Target, the anti-sigma factor antagonist from Bacillales: MLQYSTTQEDSHLTVTFDGDFDIEATELIQDTIKPMLSDYSIVTINLSKVPFVDSSGMGLLIDLVRSMESSATVVRIAEVREEVFEVFELLQLPEILGEGTFV

Starting nanobody, numbered sequentially along the chain: EVQLVESGGGLVQPGGSLRLSCTTSTSLSSFLMIGWYRQAPGKQRELVASISVIGVTNYADSMKGRFTISRDNARNTVFLEMNNLTTEDTAVYYCNALELTRPYKKIDYWGQGTQVTVSS

Computed backbone of the complex, before any changes:
Amino acid sequence: MLQYSTTQEDSHLTVTFDGDFDIEATELIQDTIKPMLSDYSIVTINLSKVPFVDSSGMGLLIDLVRSMESSATVVRIAEVREEVFEVFELLQLPEILGEGTFV
Amino acid sequence: EVQLVESGGGLVQPGGSLRLSCTTSTSLSSFLMIGWYRQAPGKQRELVASISVIGVTNYADSMKGRFTISRDNARNTVFLEMNNLTTEDTAVYYCNALELTRPYKKIDYWGQGTQVTVSS
Repeated sequence: MLQYSTTQEDSHLTVTFDGDFDIEATELIQDTIKPMLSDYSIVTINLSKVPFVDSSGMGLLIDLVRSMESSATVVRIAEVREEVFEVFELLQLPEILGEGTFV
Repeated sequence: EVQLVESGGGLVQPGGSLRLSCTTSTSLSSFLMIGWYRQAPGKQRELVASISVIGVTNYADSMKGRFTISRDNARNTVFLEMNNLTTEDTAVYYCNALELTRPYKKIDYWGQGTQVTVSS
């Protein structure tokens, strides 16, 4: 099961996920994570402890990032493992989300 | 067992149009990529068009502007609209779906193929 922890400094929230990003993360992302992000001006999503993201998980991640497009919140994605980032590149995520999204 | 079923192929005159369909036995969201390849006699199988789980489309250069790929998640179906067909488009068209499984194993699924013949 996907787990998470948060740290914050001022208006910057860091959400660190731990585990696989797949269809089982749907409720967590939609009901818990998404509602909390709008309170911050910068959100960093740390994927250092995420070893695998499947097709459904890619959809959830994209939905999470894009849900903030209508707000003043800046979303960044950090510490993506090499194997995971290769899949992001295959899907052209840096082009779609903006190259500055990945740090 | 994942199954891909193509339909919509057939005989068409040059300048004509066809719409191919590929219906999957599982949700389209389970595939990282799904799309169309074709193989003409004596040639290698080549990509025609693909669409990703997030909706990003890719086309082989020779197909841009003439072919359009789309997906209907509710029907588990991917479409290829082919316009301005020429005899060079004659081939067997195959639906392909790419699944990514742990620990990053890529599994390709293929349909049986549907023949497209462009001839006067």

All structures and binding effects described here were predicted by computation, and none was measured.

The first mutant was Ser29Gly + Arg102Lys + Pro103Leu + Tyr104Glu. Binder Tyr104 had hydrogen-bonded to the target backbone at Pro51 and Val53 and lain against Pro51, Phe52, Glu83, Val84 and Val87. Binder Arg102 had contacted target Asp20 and Phe52, while the other two residues only grazed the surface. Predicted binding was weaker, and the starting design remained the incumbent. No reliable complex emerged, plausibly because glutamate brought a negative charge to a largely nonpolar patch beside target Glu83.

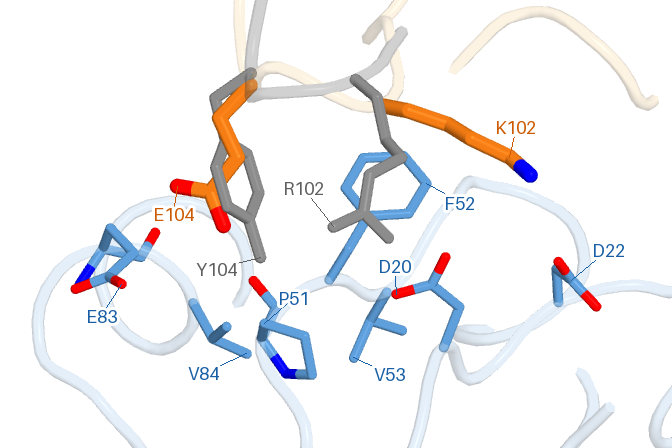
Tyr104Glu and Arg102Lys near target Asp20, Phe52 and Glu83, with old side chains gray, new ones orange and target residues blue. Here and below, any dashes link polar atoms that lie close in one sampled model; the description keeps to bonds found in a majority of the models.

Ser29Phe + Leu100Ser replaced a serine that brushed target Ser55 and Ser56 and a leucine that rested on target Phe52 and Val87. The calculation strongly disfavored this mutant and could not place it with confidence. Losing the leucine's hydrophobic contact was a likely cause, although added bulk at binder position 29 may also have mattered.

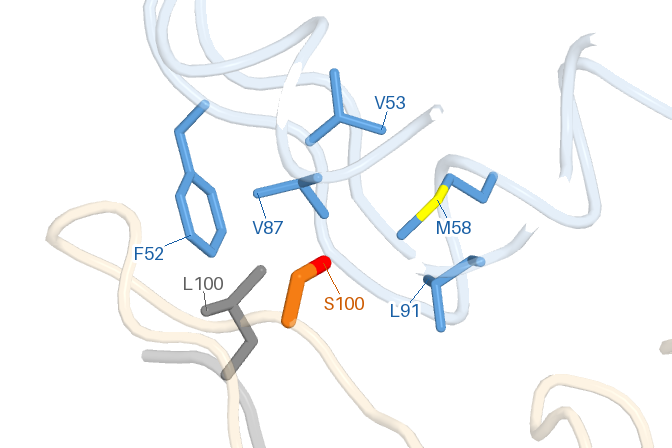
Leu100Ser beside target Phe52, Val87 and Leu91.

In Asn58Glu + Arg102Lys, the asparagine had lacked a lasting contact, whereas the arginine had formed a salt bridge with target Asp20 and leaned on Phe52. Predicted binding was essentially unchanged, so the incumbent stayed. Lysine preserved both interactions, suggesting that either long, positively charged side chain could serve.

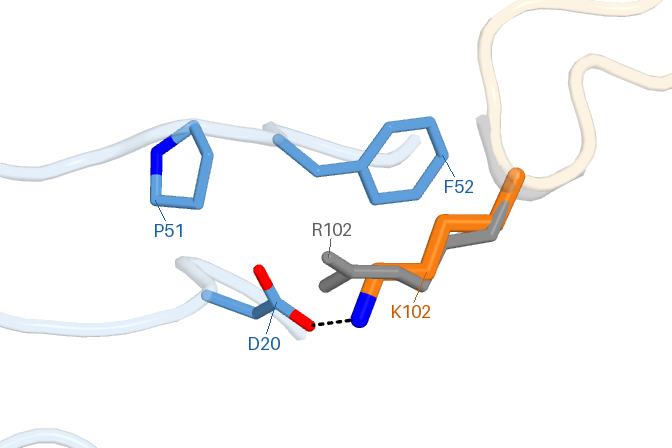
Arg102Lys with target Asp20, Pro51 and Phe52.

Met33Ile + Tyr104Met changed a CDR1 residue that skimmed target Leu91 and the CDR3 tyrosine that hydrogen-bonded to the target backbone. This mutant was a better predicted binder and became the incumbent. Binder Ile33 settled against target Leu90 and Leu91. Binder Met104 lost the tyrosine's hydrogen bonds but still covered target Phe52, Glu83, Val84 and Val87, and a backbone hydrogen bond to target Ser55 moved from binder Leu32 to Ser29. Nonpolar fit seemed to outweigh the lost bonds, though neither change could be credited alone.

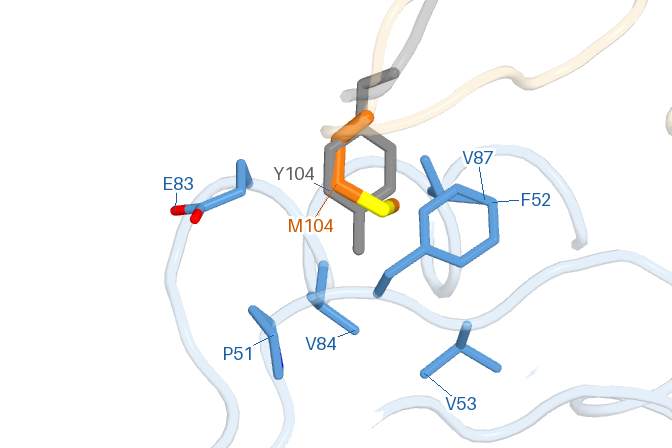
Tyr104Met among target Pro51, Phe52, Glu83, Val84 and Val87.

Ser30His + Val53Tyr altered two binder residues near target Ser55, which the serine had touched lightly and the valine more firmly. The pair was predicted to diminish binding and was dropped. Binder His30 found no stable partner, while Tyr53 hydrogen-bonded to the target backbone at Ser55 and Gly59 and pressed against Ser55 and Leu91. These added contacts did not explain the decline.

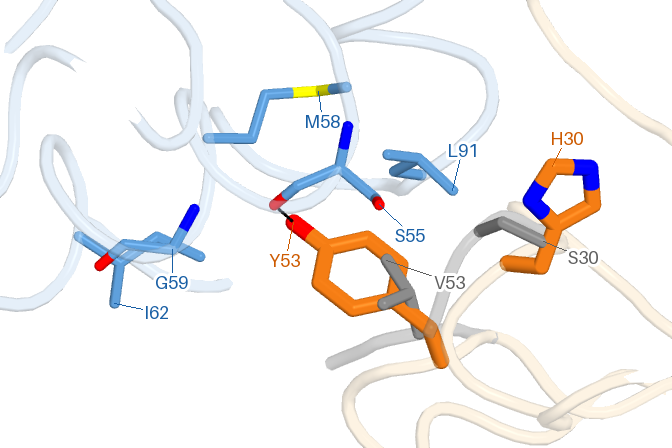
Val53Tyr and Ser30His with target Ser55, Gly59 and Leu91.

Ile54Phe + Gly55Asp lay in CDR2, where the isoleucine had met target Ile62 and Ile96 and the glycine had made no persistent contact. Predicted binding was stronger, and both changes were carried forward. Binder Phe54 reached target Met58, Gly59, Ile62, Leu91, Leu93 and Ile96, while binder Asp55 stayed free. Elsewhere, binder Leu100 gained target Asp54 and binder Leu32 lost target Val87. The aromatic ring probably filled this hydrophobic hollow between helices more completely, although the aspartate may have contributed.

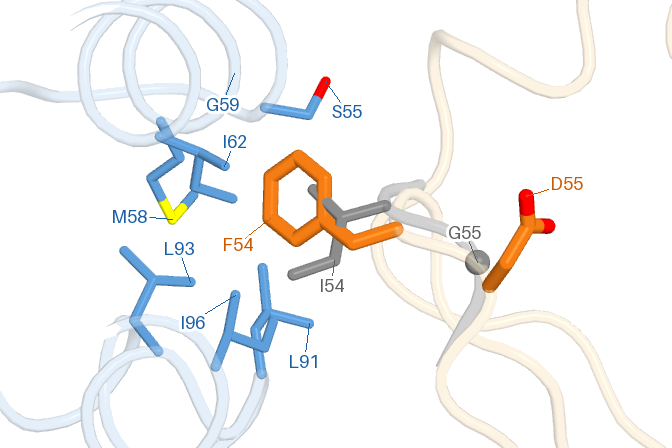
Ile54Phe and Gly55Asp near target Met58, Ile62, Leu91, Leu93 and Ile96.

Ile33Phe + Thr101Pro exchanged the isoleucine lying on target Leu90 and Leu91 and a threonine at the edge of target Phe52. By the model, the mutant was far less likely to bind than the incumbent. Both new residues kept those contacts, but binder Leu100 lost target Phe52 and Asp54, and binder Met104 lost target Glu83. Proline may have distorted CDR3, or the larger ring may have shifted the binder.

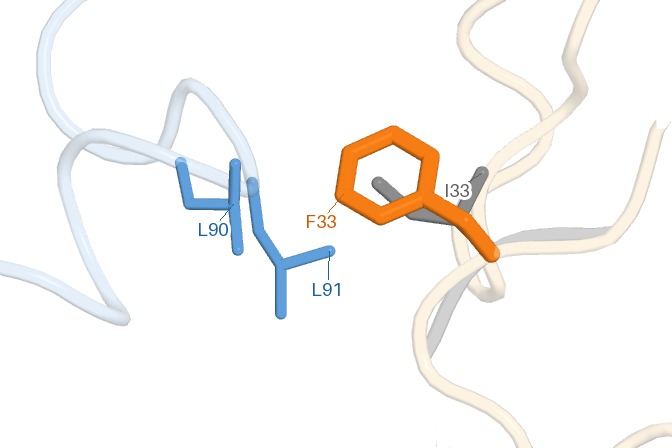
Ile33Phe next to target Leu90 and Leu91.

Arg102Leu + Met104Ala replaced an arginine that by then bridged to both target Asp20 and Asp22, and the methionine covering target Phe52, Glu83, Val84 and Val87. Predicted binding was much weaker, and neither change was kept. The model gave no dependable arrangement, probably because the charge pairing and much of the hydrophobic cover disappeared together.

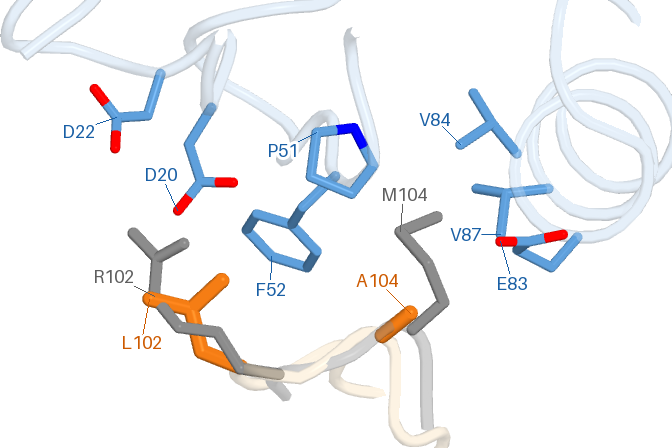
Met104Ala and Arg102Leu with target Asp20, Asp22, Phe52 and Val87.

Ile33Met + Phe54Val changed the binder's contact with target Leu90 and Leu91 and its ring in the hollow around target Ile62. The result was a far poorer predicted binder, leaving the incumbent in place. Binder Met33 held only target Leu90, and binder Val54 only target Ile62. Binder Leu32 regained target Val87, but binder Leu100 slipped off target Phe52 and Asp54. Valine was presumably too small for the hollow, though the return to methionine may have added to the loss.

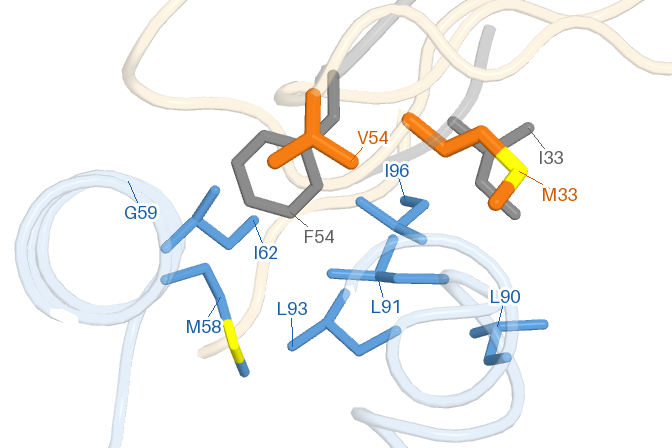
Phe54Val and Ile33Met with target Met58, Ile62, Leu90, Leu91 and Ile96.

In Asp55Gly + Met104Gln, the aspartate had had no regular partner and the methionine had sat on the patch around target Phe52 and Val87. The calculation disfavored the pair, which was set aside. Binder Gly55 remained out of contact, while Gln104 kept the methionine's neighbors and added a hydrogen bond to the backbone of target Val53. Burying a polar amide may have cost more than that bond returned, or glycine may have loosened CDR2.

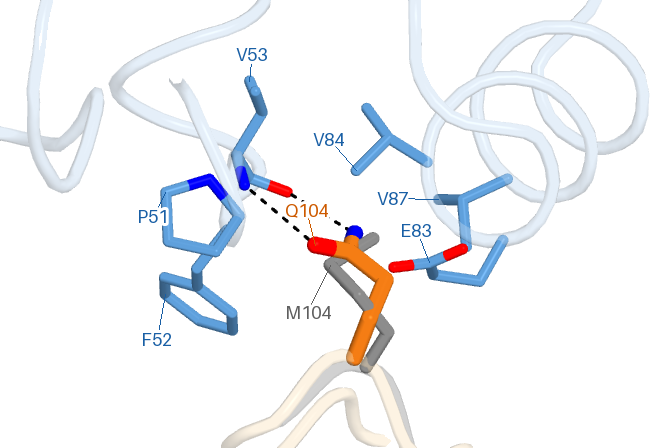
Met104Gln beside target Phe52, Val53, Val84 and Val87.

Ser29Asp + Thr101Met involved the serine with a backbone hydrogen bond to target Ser55 and the threonine grazing target Phe52. Predicted binding stayed about level, and the incumbent was retained. Binder Asp29 only brushed target Ser55, and binder Met101 remained marginal, suggesting that both peripheral positions tolerated some variety.

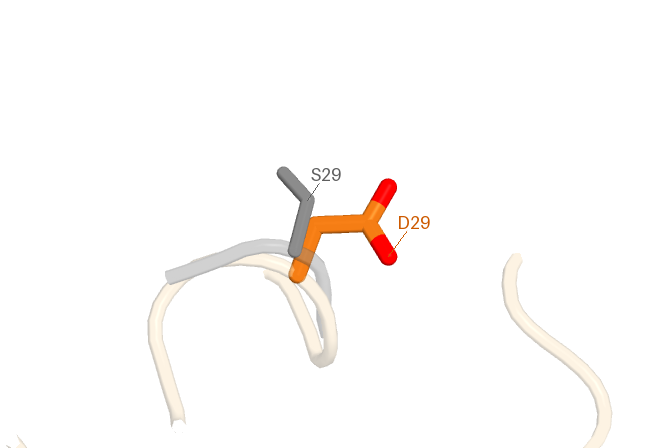
Ser29Asp, with no target residue close enough to be drawn.

Ile33Leu + Phe54Tyr + Arg102Phe + Met104Asn changed residues that had engaged, respectively, the target's Leu90 and Leu91, its hydrophobic hollow, its Asp20 and Asp22, and its Phe52 patch. The combination was predicted to diminish binding sharply and was discarded. Without a trustworthy complex the cause was uncertain, but lost salt bridges and new polar groups at two nonpolar sites were reasonable suspects.

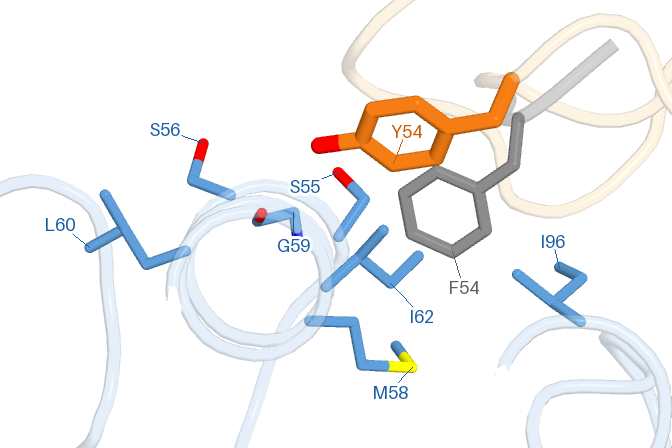
Phe54Tyr laid onto the earlier design's pose, near target Ser55, Met58, Gly59, Ile62 and Ile96.

Ser29Asp + Ser30Asn + Phe31Leu + Ile34Val fell within CDR1. Of the old residues, only binder Ser29 had engaged the target steadily, through its backbone hydrogen bond to Ser55. The changes were predicted to boost binding, and this mutant became the incumbent. Binder Asp29 kept that bond and the other three still lacked stable partners, so the contacts did not account for the gain. An effect on loop shape was possible.

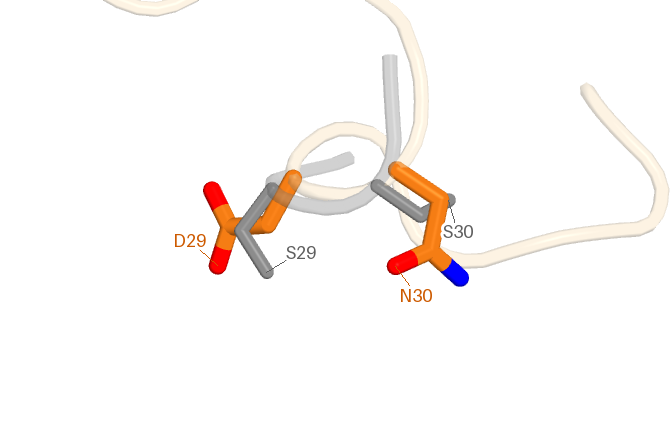
Ser29Asp and Ser30Asn, with no target residue near enough to be shown.

Thr101Ser + Pro103Val altered two CDR3 residues that had skimmed target Phe52, the proline also brushing target Pro51. The mutant was about as likely to bind, by the model, and was not adopted. Binder Ser101 stayed marginal and Val103 made no lasting contact. Binder Lys106 picked up target Leu90, perhaps offsetting the contacts lost between binder Leu100 and target Val87 and between binder Arg102 and target Asp22.

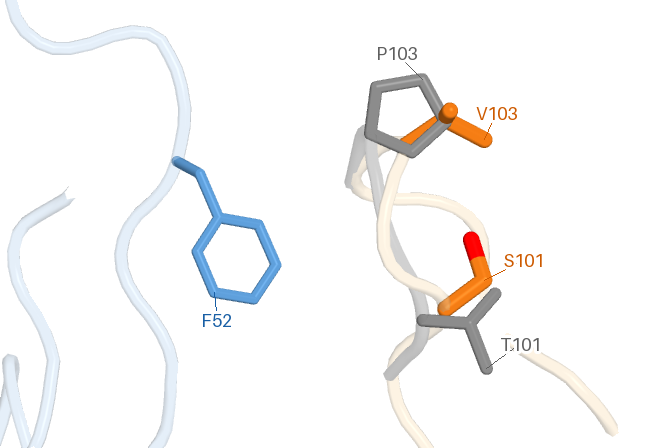
Thr101Ser and Pro103Val beside target Phe52.

Leu32Val + Ser52Val changed two binder neighbors of target Leu91, the leucine resting on it and the serine just reaching it. Predicted binding was weaker, so the incumbent stood. Both valines contacted target Leu91, and binder Asn58 gained a hydrogen bond to target Gln92. However, binder Phe54 lost target Gly59, and binder Leu100 lost target Phe52 and Asp54. The branched side chains may have tilted the binder away from more valuable contacts.

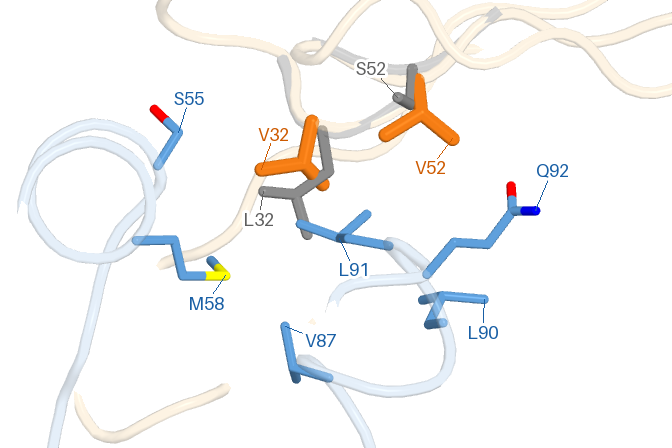
Leu32Val and Ser52Val near target Val87, Leu91 and Gln92.

Ile33Glu + Leu98Phe replaced the isoleucine seated on target Leu90 and Leu91 and a CDR3 leucine that lightly touched target Leu90. This mutant was a poorer predicted binder than the incumbent and was not kept. Neither new residue held a lasting contact, and binder Leu100 lost target Asp54. A charged glutamate probably suited the two target leucines poorly, though the phenylalanine may have played a part.

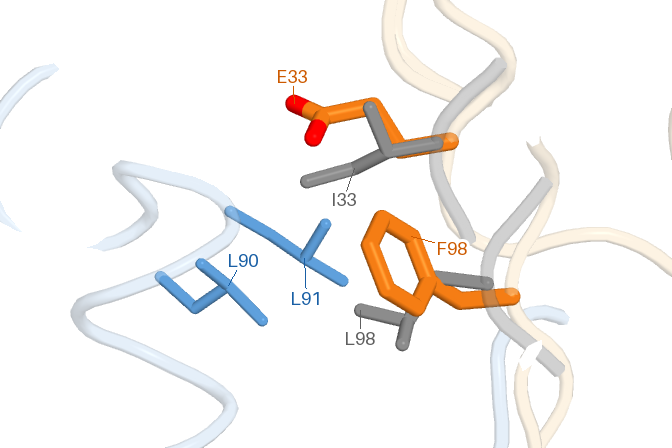
Ile33Glu and Leu98Phe beside target Leu90 and Leu91.

The best design overall carried Ser29Asp + Ser30Asn + Phe31Leu + Met33Ile + Ile34Val + Ile54Phe + Gly55Asp + Tyr104Met. It was a far better predicted binder than the starting nanobody, with a confidently modelled interface.

Its sequence: EVQLVESGGGLVQPGGSLRLSCTTSTSLDNLLIVGWYRQAPGKQRELVASISVFDVTNYADSMKGRFTISRDNARNTVFLEMNNLTTEDTAVYYCNALELTRPMKKIDYWGQGTQVTVSS

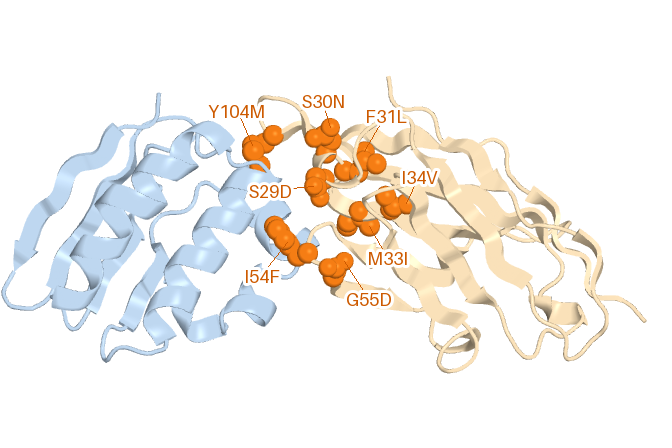
The whole final complex, with the target pale blue, the binder pale orange and side chains that differ from the start as orange spheres.

The predictions favored a mostly hydrophobic interface with one charged anchor. On the binder, that meant phenylalanine at 54 for the hollow around target Ile62, leucine at 32 and isoleucine at 33 by target Leu90 and Leu91, and leucine at 100 and methionine at 104 over target Phe52 and Val87. Arginine or lysine at binder position 102 supplied the positive charge for target Asp20. Since changes came in groups, what to avoid was less certain, but the calculation disfavored mutants with small or polar replacements at binder positions 54, 100 or 104, no charge at 102, an acid or a ring at 33, tyrosine at 53 or proline at 101. Extra hydrogen bonds did not ensure stronger predicted binding, and close nonpolar fit appeared the better guide.